The target is a histidine-containing phosphotransfer protein from Solanoideae: MMEDGAMGLINNEFEHLMISKRAEDPQFVVETIQEYCAEVKAILSQMKNDIATPDVEFSPLVASCDLVKKKSTRIGCELVISTCMLLIGACDERNKKKFSQTLELLKKDFSTTQSQLETYAWLERRIINVQVDQAESSGF

The starting design is a minibinder of 74 residues: DEDDEEEIKEIREFRAAKSKELSKEIKKLKKKADKILEAAKGGGSNSEEVLEELLEVARRLFFAFRSFFKKIVR

Folding the sequences together gives this model.
């Protein structure tokens, strides 16, 4: 894992999650992806609204960044984590313009990540369906 | 500061270019997966062969995602 770029590649954490849960509950993986994407999208939207106010408080924004980072760490979304660190940096500087620009970057990084996760979930469902059919047909 | 703002712009532009490359690779892999699944629906392929081909597509998606991440980390 570390040797694959020294940053803990997103796919290794994600792959371990998929393998560990596939035999137990294949719906769990798809639901986990959907929940992650919905939760992060909501947090990003709330941060966009917050930074648009004239009297923005950065302490709640740091908390939101930390929450996105925590959720992304659990599923292994390293790209989102990396950009969250830049966003926290903008909060530390109390730089509204830098925060807004970095938030737009995070939204694009999240959109890319969401597309990747949803593509993988789609393929995962097909693989599981074929495995179920194979087990029932081949008899062992 | 302005150096940081310019750095964010450079990151955004670089990632946009690499994301376009990734999108092309994903499109190719999805088309391959669709073709595999269409052939299975058509009744020509056995389940074991379909599974092996889909698993190879999954490995190539995994590799494409890893390669993309490595490219955009500066």

The site is largely helical. It runs from the target's K97 and K98, past L105, D109 and T119, to L123, I127 and Q134, and also takes in L79 and a stretch near the target's N terminus. The binder lays two helices along it.

All structures and outcomes here come from computer modelling, with each mutation's effect judged from the predicted interface and nothing measured. Mutations are always in the binder, and each variant is built on and compared with the baseline, the best design so far.

What do I8D and I26Y do to the starting design?

Prediction: The variant ranks far worse. In helix 1, Y26 extends the isoleucine's contact with target T119 to S115 and Q116. However, D8 gives up the packing on target Q101, and binder D4 loses its salt bridge to target K98. Replacing a nonpolar side chain with a short, charged one may loosen this end of the helix.

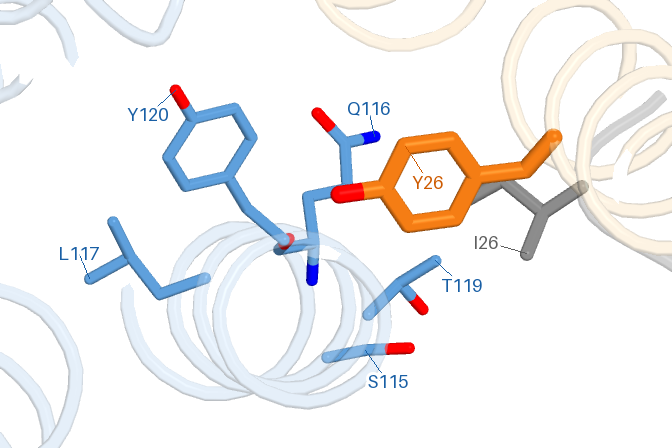
I26Y, with the old side chain in gray, the new one in orange and target residues, including S115, Q116 and T119, in blue. Each close-up shows one of several predicted models, with close polar atoms joined by dashes; some don't hold up in repeat predictions, and the text doesn't count them.

What if R15Q and S19R move an arginine one turn along helix 1?

Prediction: The pair is predicted to weaken binding. R15 has a salt bridge to target D109 and a hydrogen bond to target T83, and Q15 keeps neither. R19 forms its own bridge to D109 and bonds to target T112, but this apparently does not replace the original arrangement.

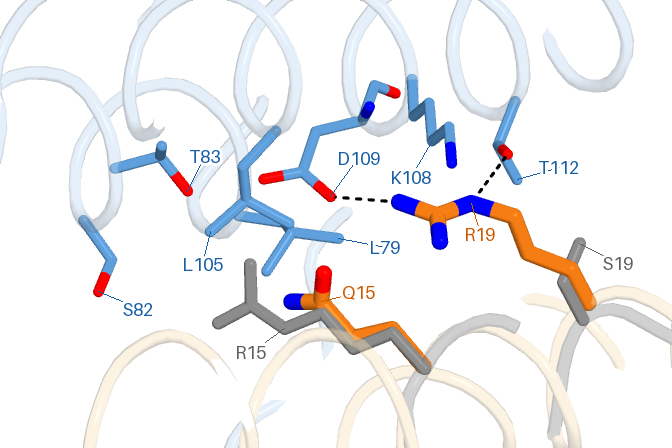
R15Q and S19R beside target T83, D109 and T112.

How does the design respond to I11F and L54G?

Prediction: It ranks far worse. In the baseline, I11 rests on target L105 and L54 on target I127. The variant cannot be placed reliably on the target, so its contacts are unknown. Glycine removes a hydrophobic side chain and tends to destabilize helices, while phenylalanine may be too bulky.

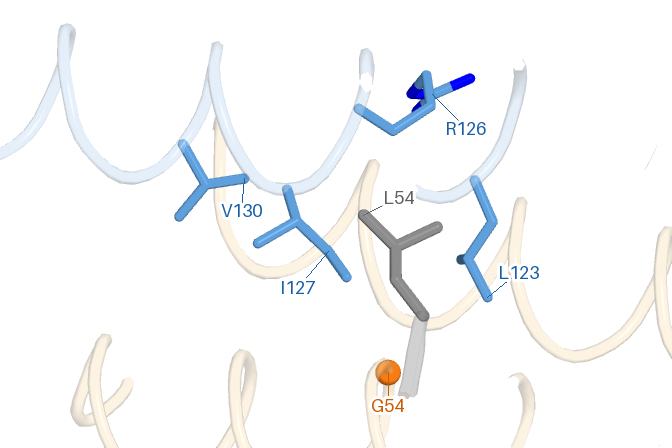
L54G with target L123, R126, I127 and V130.

What follows from L51Y, F62A and K70H, all in helix 2?

Prediction: The ranking is about the same, and the baseline stays. Y51 trades target V130 for I127 and hydrogen-bonds to target Q131. Position 62 moves from target N11 to E15, and H70 only brushes target M7. Gains and losses may cancel.

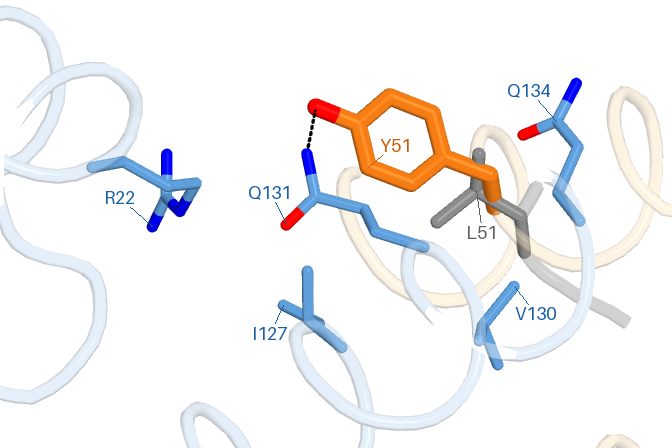
L51Y near target I127, V130 and Q131.

How do D4S and F69V affect the complex?

Prediction: Its modelled stability hardly changes, and neither mutation is kept. S4 still touches target K98, losing the salt bridge but also the like-charge approach to target E93. Of the phenylalanine's contacts with target M7, L9, E78 and L79, V69 retains only E78, so the ring seems dispensable.

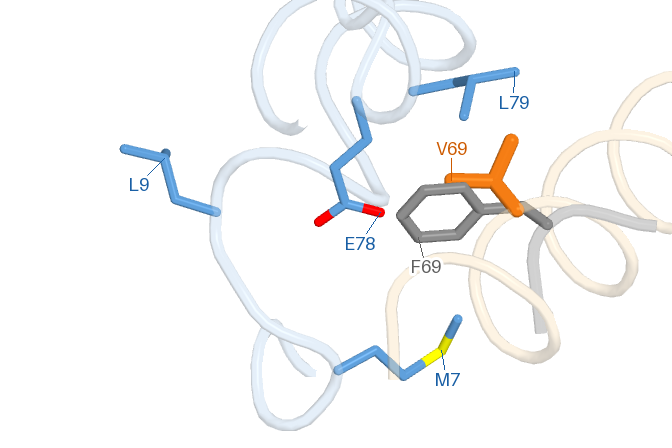
F69V with target M7, L9, E78 and L79.

What happens when L51Y is paired with L54I?

Prediction: This is expected to be a much weaker binder. Y51 leaves target V130 and Q131 for I127, which position 54 touches both before and after. Since L51Y is tolerated in other company, suspicion falls on isoleucine's branching next to the backbone, though the contacts do not explain so large a drop.

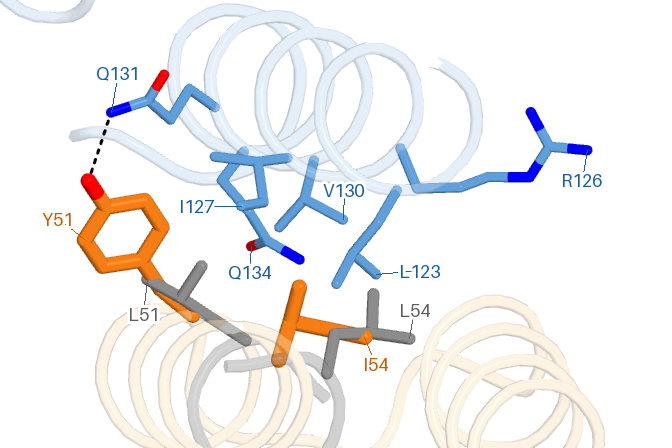
L51Y and L54I beside target I127, V130 and Q131.

Where does a variant with D34S, L37F and F65Y rank?

Prediction: It ranks worse. F37 adds target N129 and V130 to its R126 contact, and Y65 adds hydrogen bonds to target T119 and the backbone of S115 and Q116. S34, however, nearly loses target W122. New hydrogen bonds may not repay the cost of taking a hydroxyl out of water, although no single mutation can be blamed.

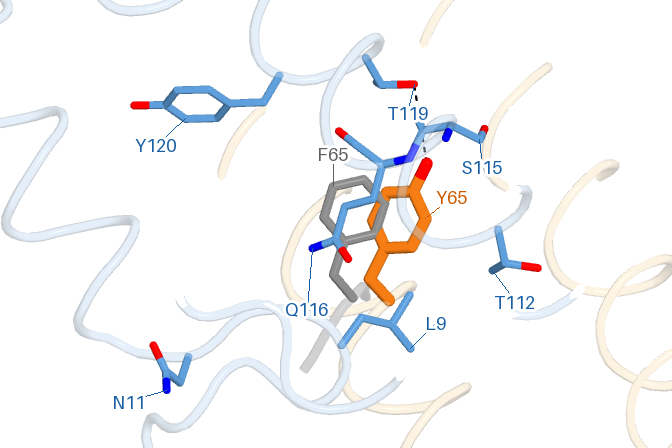
F65Y among target L9, S115, Q116 and T119.

What is the effect of I8A, L61H and R66Q?

Prediction: They are predicted to destabilize the complex greatly. A8 loses target Q101 and, as with I8D, binder D4 parts from target K98. H61 keeps target T119 and bonds to the backbone of target Q116, while Q66 settles on target G8. Both the smaller residue at 8 and the more polar one at 61 are plausible costs.

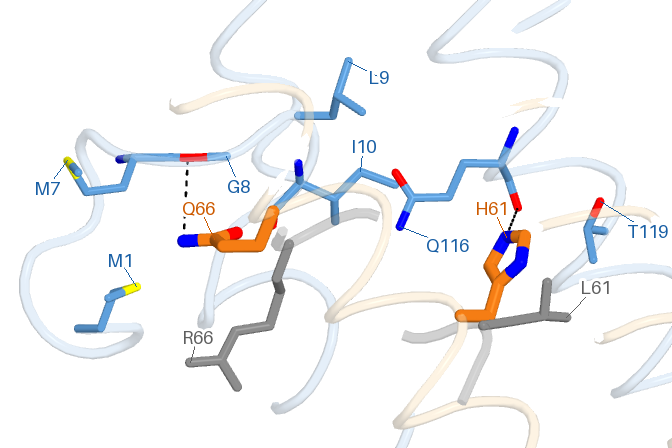
R66Q and L61H with target G8, Q116 and T119.

How do E5K and I26V fare in helix 1?

Prediction: The variant ranks about level with the baseline and is not adopted. K5 turns a salt bridge with target K97 into a like-charge pairing, but touches target Q101. The shorter V26 only grazes target T119. The charge pair seems to matter little, perhaps because water screens it.

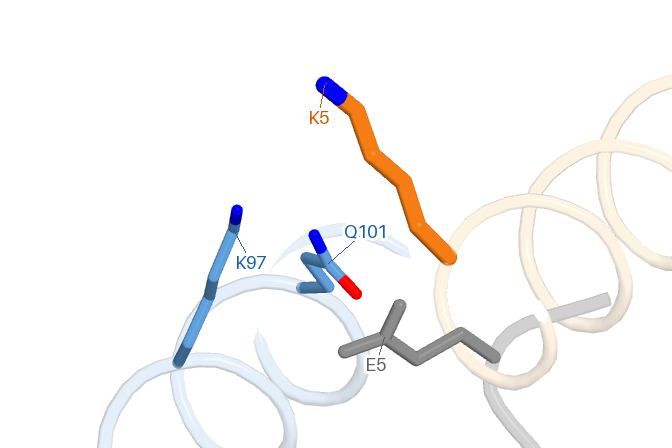
E5K beside target K97 and Q101.

What comes of I8L, L51F and K70R?

Prediction: A weaker binder is expected. L8 retains target Q101, F51 exchanges target V130 for I127 while keeping Q131, and R70 scarcely reaches target M7. These modest contact changes offer no clear explanation.

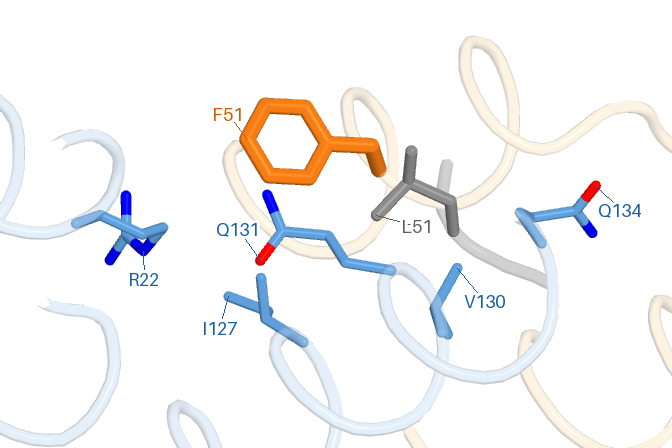
L51F near target I127, V130 and Q131.

What do D4A and L54M do together?

Prediction: Computed binding is essentially unchanged, so the baseline stands. A4, like S4, sheds both the attraction to target K98 and the repulsion from target E93. M54 replaces firm packing on target I127 with light touches on L123, R126 and I127. A flexible hydrophobic chain appears to be an acceptable substitute for leucine.

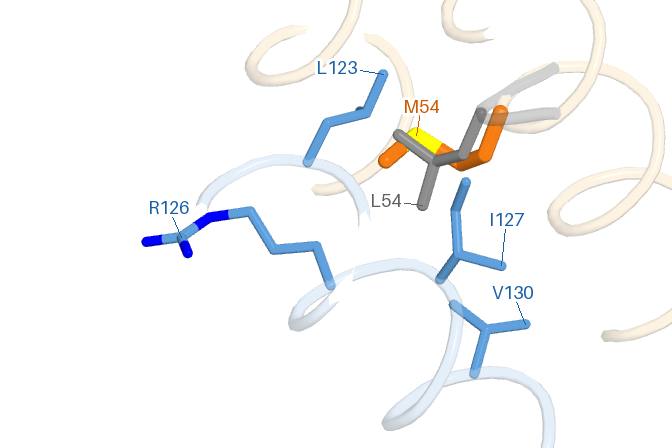
L54M with target L123, R126 and I127.

How does the complex respond to K30M and A58R?

Prediction: The pair is predicted to stabilize it, and this variant becomes the baseline. A58 hardly reaches the target, whereas R58 lies along target Y120, L123 and I127 and forms a salt bridge with E124. Arginine's long stem and charged tip seem to suit this nonpolar patch with an acidic edge, despite nearby target R22. M30 keeps the lysine's contact with target T119 and may also contribute.

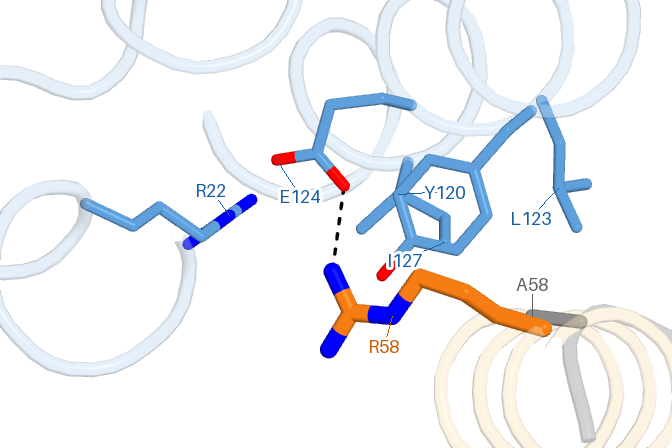
A58R among target R22, Y120, L123, E124 and I127.

What do I8V and L54H do to this baseline?

Prediction: They are predicted to weaken binding sharply. V8 packs against target Q101, which I8 touches only lightly in this baseline. H54 gives up target I127 for a hydrogen bond to R126, and binder I26 and L61 also lose contacts. A polar ring probably suits this hydrophobic stretch poorly, though I8V may share the cost.

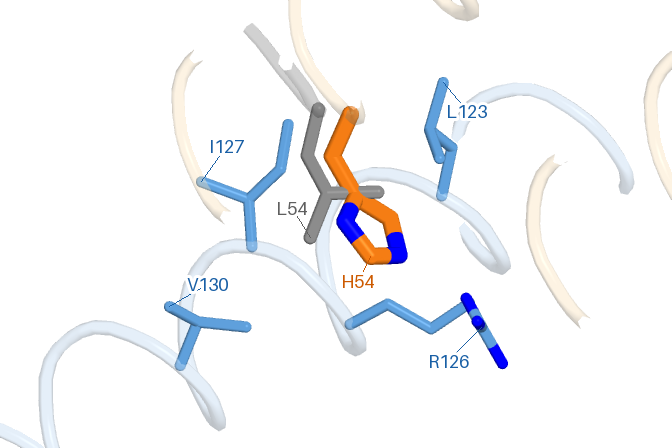
L54H beside target L123, R126 and I127.

How do V50E, R58W and F65N fare in helix 2?

Prediction: The variant ranks worse. E50 loses the valine's contact with target V130. W58 keeps the nonpolar patch and adds target E15 and M18, but forfeits the bridge to target E124. N65 hydrogen-bonds to target Y120 where phenylalanine packs against it. The lost charge pair and hydrophobic packing may outweigh tryptophan's wider reach.

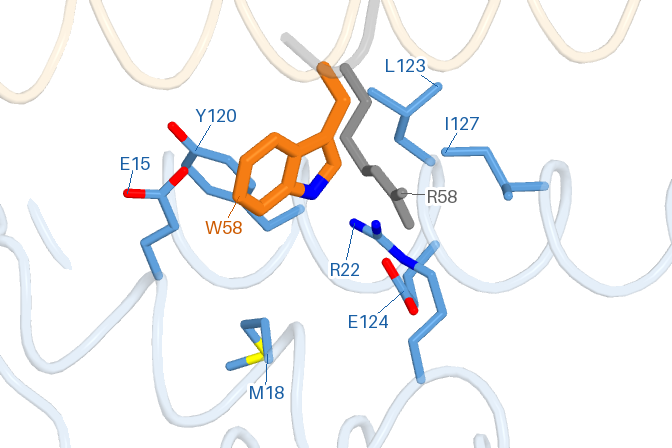
R58W with target E15, M18, Y120 and E124.

What results from the two tyrosines of I11Y and K70Y?

Prediction: They are predicted to destabilize the complex. Y70 firms up a faint contact with target A6, but Y11 leaves target L105 and only skims M7 and S82. Binder D4 also loses target K98. Together with the I11F variant, this hints that a ring fits poorly at 11.

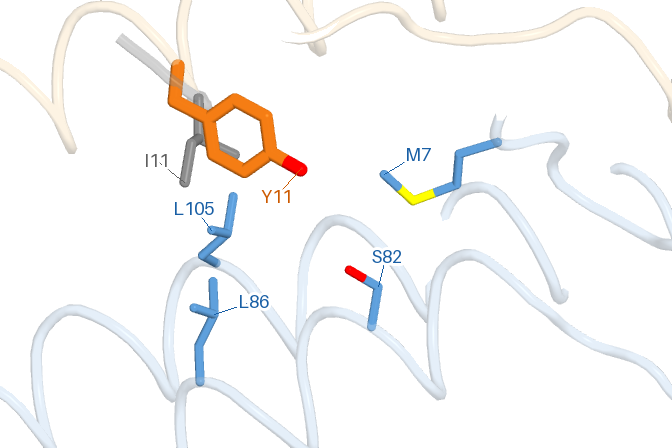
I11Y near target M7, S82, L86 and L105.

What happens when F69V is combined with S47T?

Prediction: The variant ranks better, and both mutations are carried forward. T47 touches target Q134 just as serine does. V69 loses the packing and backbone hydrogen bond with target M7, while binder V73 gains target L79 and S82. Removing the ring may let the end of helix 2 settle differently. Because the earlier F69V variant ranks level, the gain may depend on T47 or on the changed baseline.

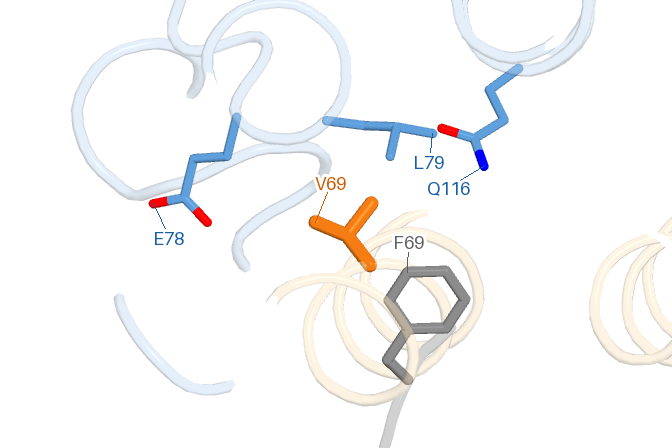
F69V, with the old binder laid onto the new pose, beside target E78, L79 and Q116.

How do S19I and V57M change the design?

Prediction: It is expected to be a weaker binder. I19 packs against target T112, which serine only brushes, but M57 largely loses the valine's contact with target L123. A compact residue may fit better at 57, or position 19 may prefer to stay small.

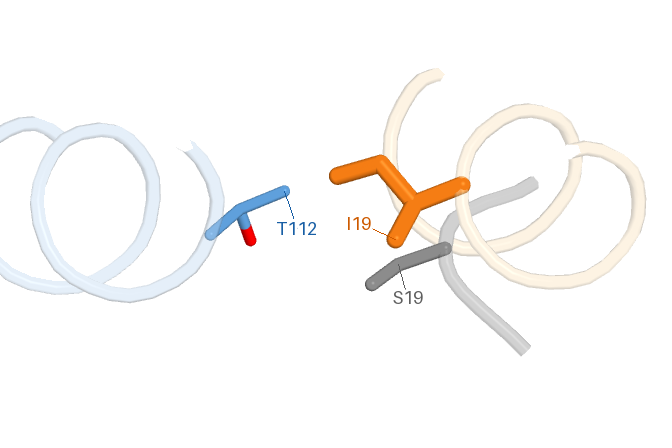
S19I beside target T112.

What is the effect of R12A, L22M and V73L?

Prediction: These mutations are predicted to strengthen binding, and all three join the baseline. L73 keeps target L79 and S82 and also reaches E78. M22 holds the leucine's contact with target Q116, and position 12 is marginal before and after. Leucine's longer reach may help, as may removing a positive charge near target K108, but their shares cannot be separated.

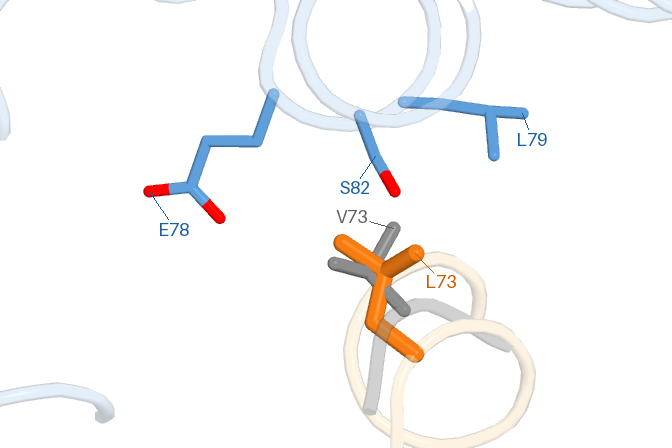
V73L with target E78, L79 and S82.

Where do R15T and E48A leave the design?

Prediction: It ranks worse. T15 loses the salt bridge to target D109, the hydrogen bond to T83 and most of the packing on L79. Position 48 only grazes target Q134 in either form, so the missing arginine is the likelier cause, consistent with the R15Q variant.

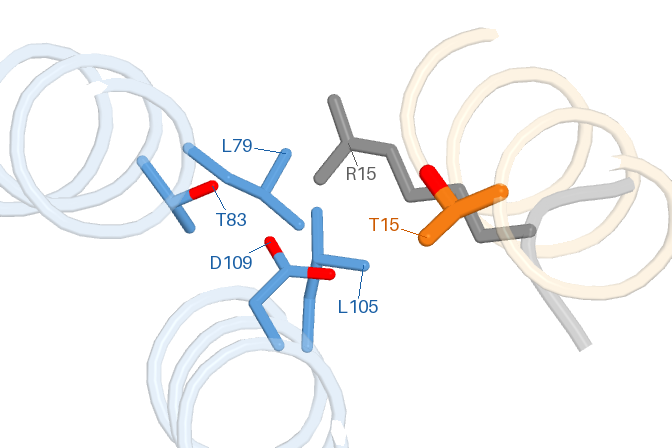
R15T near target L79, T83 and D109.

The best design overall carries R12A, L22M, K30M, S47T, A58R, F69V and V73L, and it ranks far better than the start, with a confidently predicted interface. Its sequence is: DEDDEEEIKEIAEFRAAKSKEMSKEIKKLMKKADKILEAAKGGGSNTEEVLEELLEVRRRLFFAFRSFVKKILR

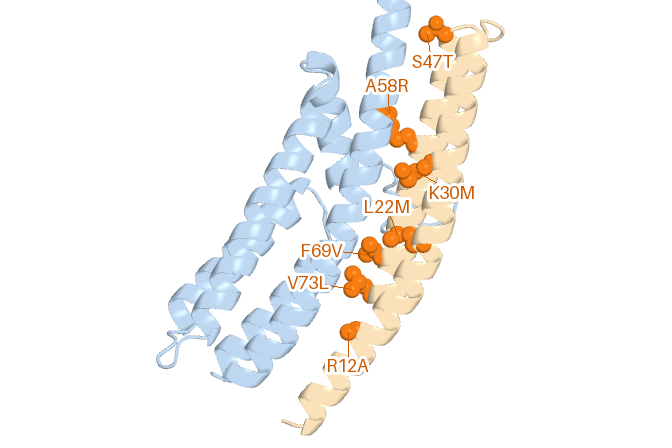
The whole final complex, with the target pale blue, the binder pale orange and the side chains that differ from the start as orange spheres.

The predictions favor a binder with a long hydrophobic face and two well-placed arginines, although mutations come in groups and each position's role is an inference. Binder R15 pairs with target D109 and T83, and binder R58 crosses target Y120, L123 and I127 to reach E124. Helix 1 does best with isoleucines at 8 and 11, against target Q101 and L105. On helix 2, the favored residues are V50, L54, V57, L61 and F65, which cover the target from Q116 to V130, with methionine tolerated at 54. At that helix's end, a small residue at 69 and leucine at 73 suit the patch around target L79.

The charges at binder positions 4 and 5 appear negotiable. The predictions disfavor replacing I8 or either key arginine, putting a ring at 11, using glycine, isoleucine or histidine at 54, and adding polar groups to the hydrophobic face, even when they make new hydrogen bonds.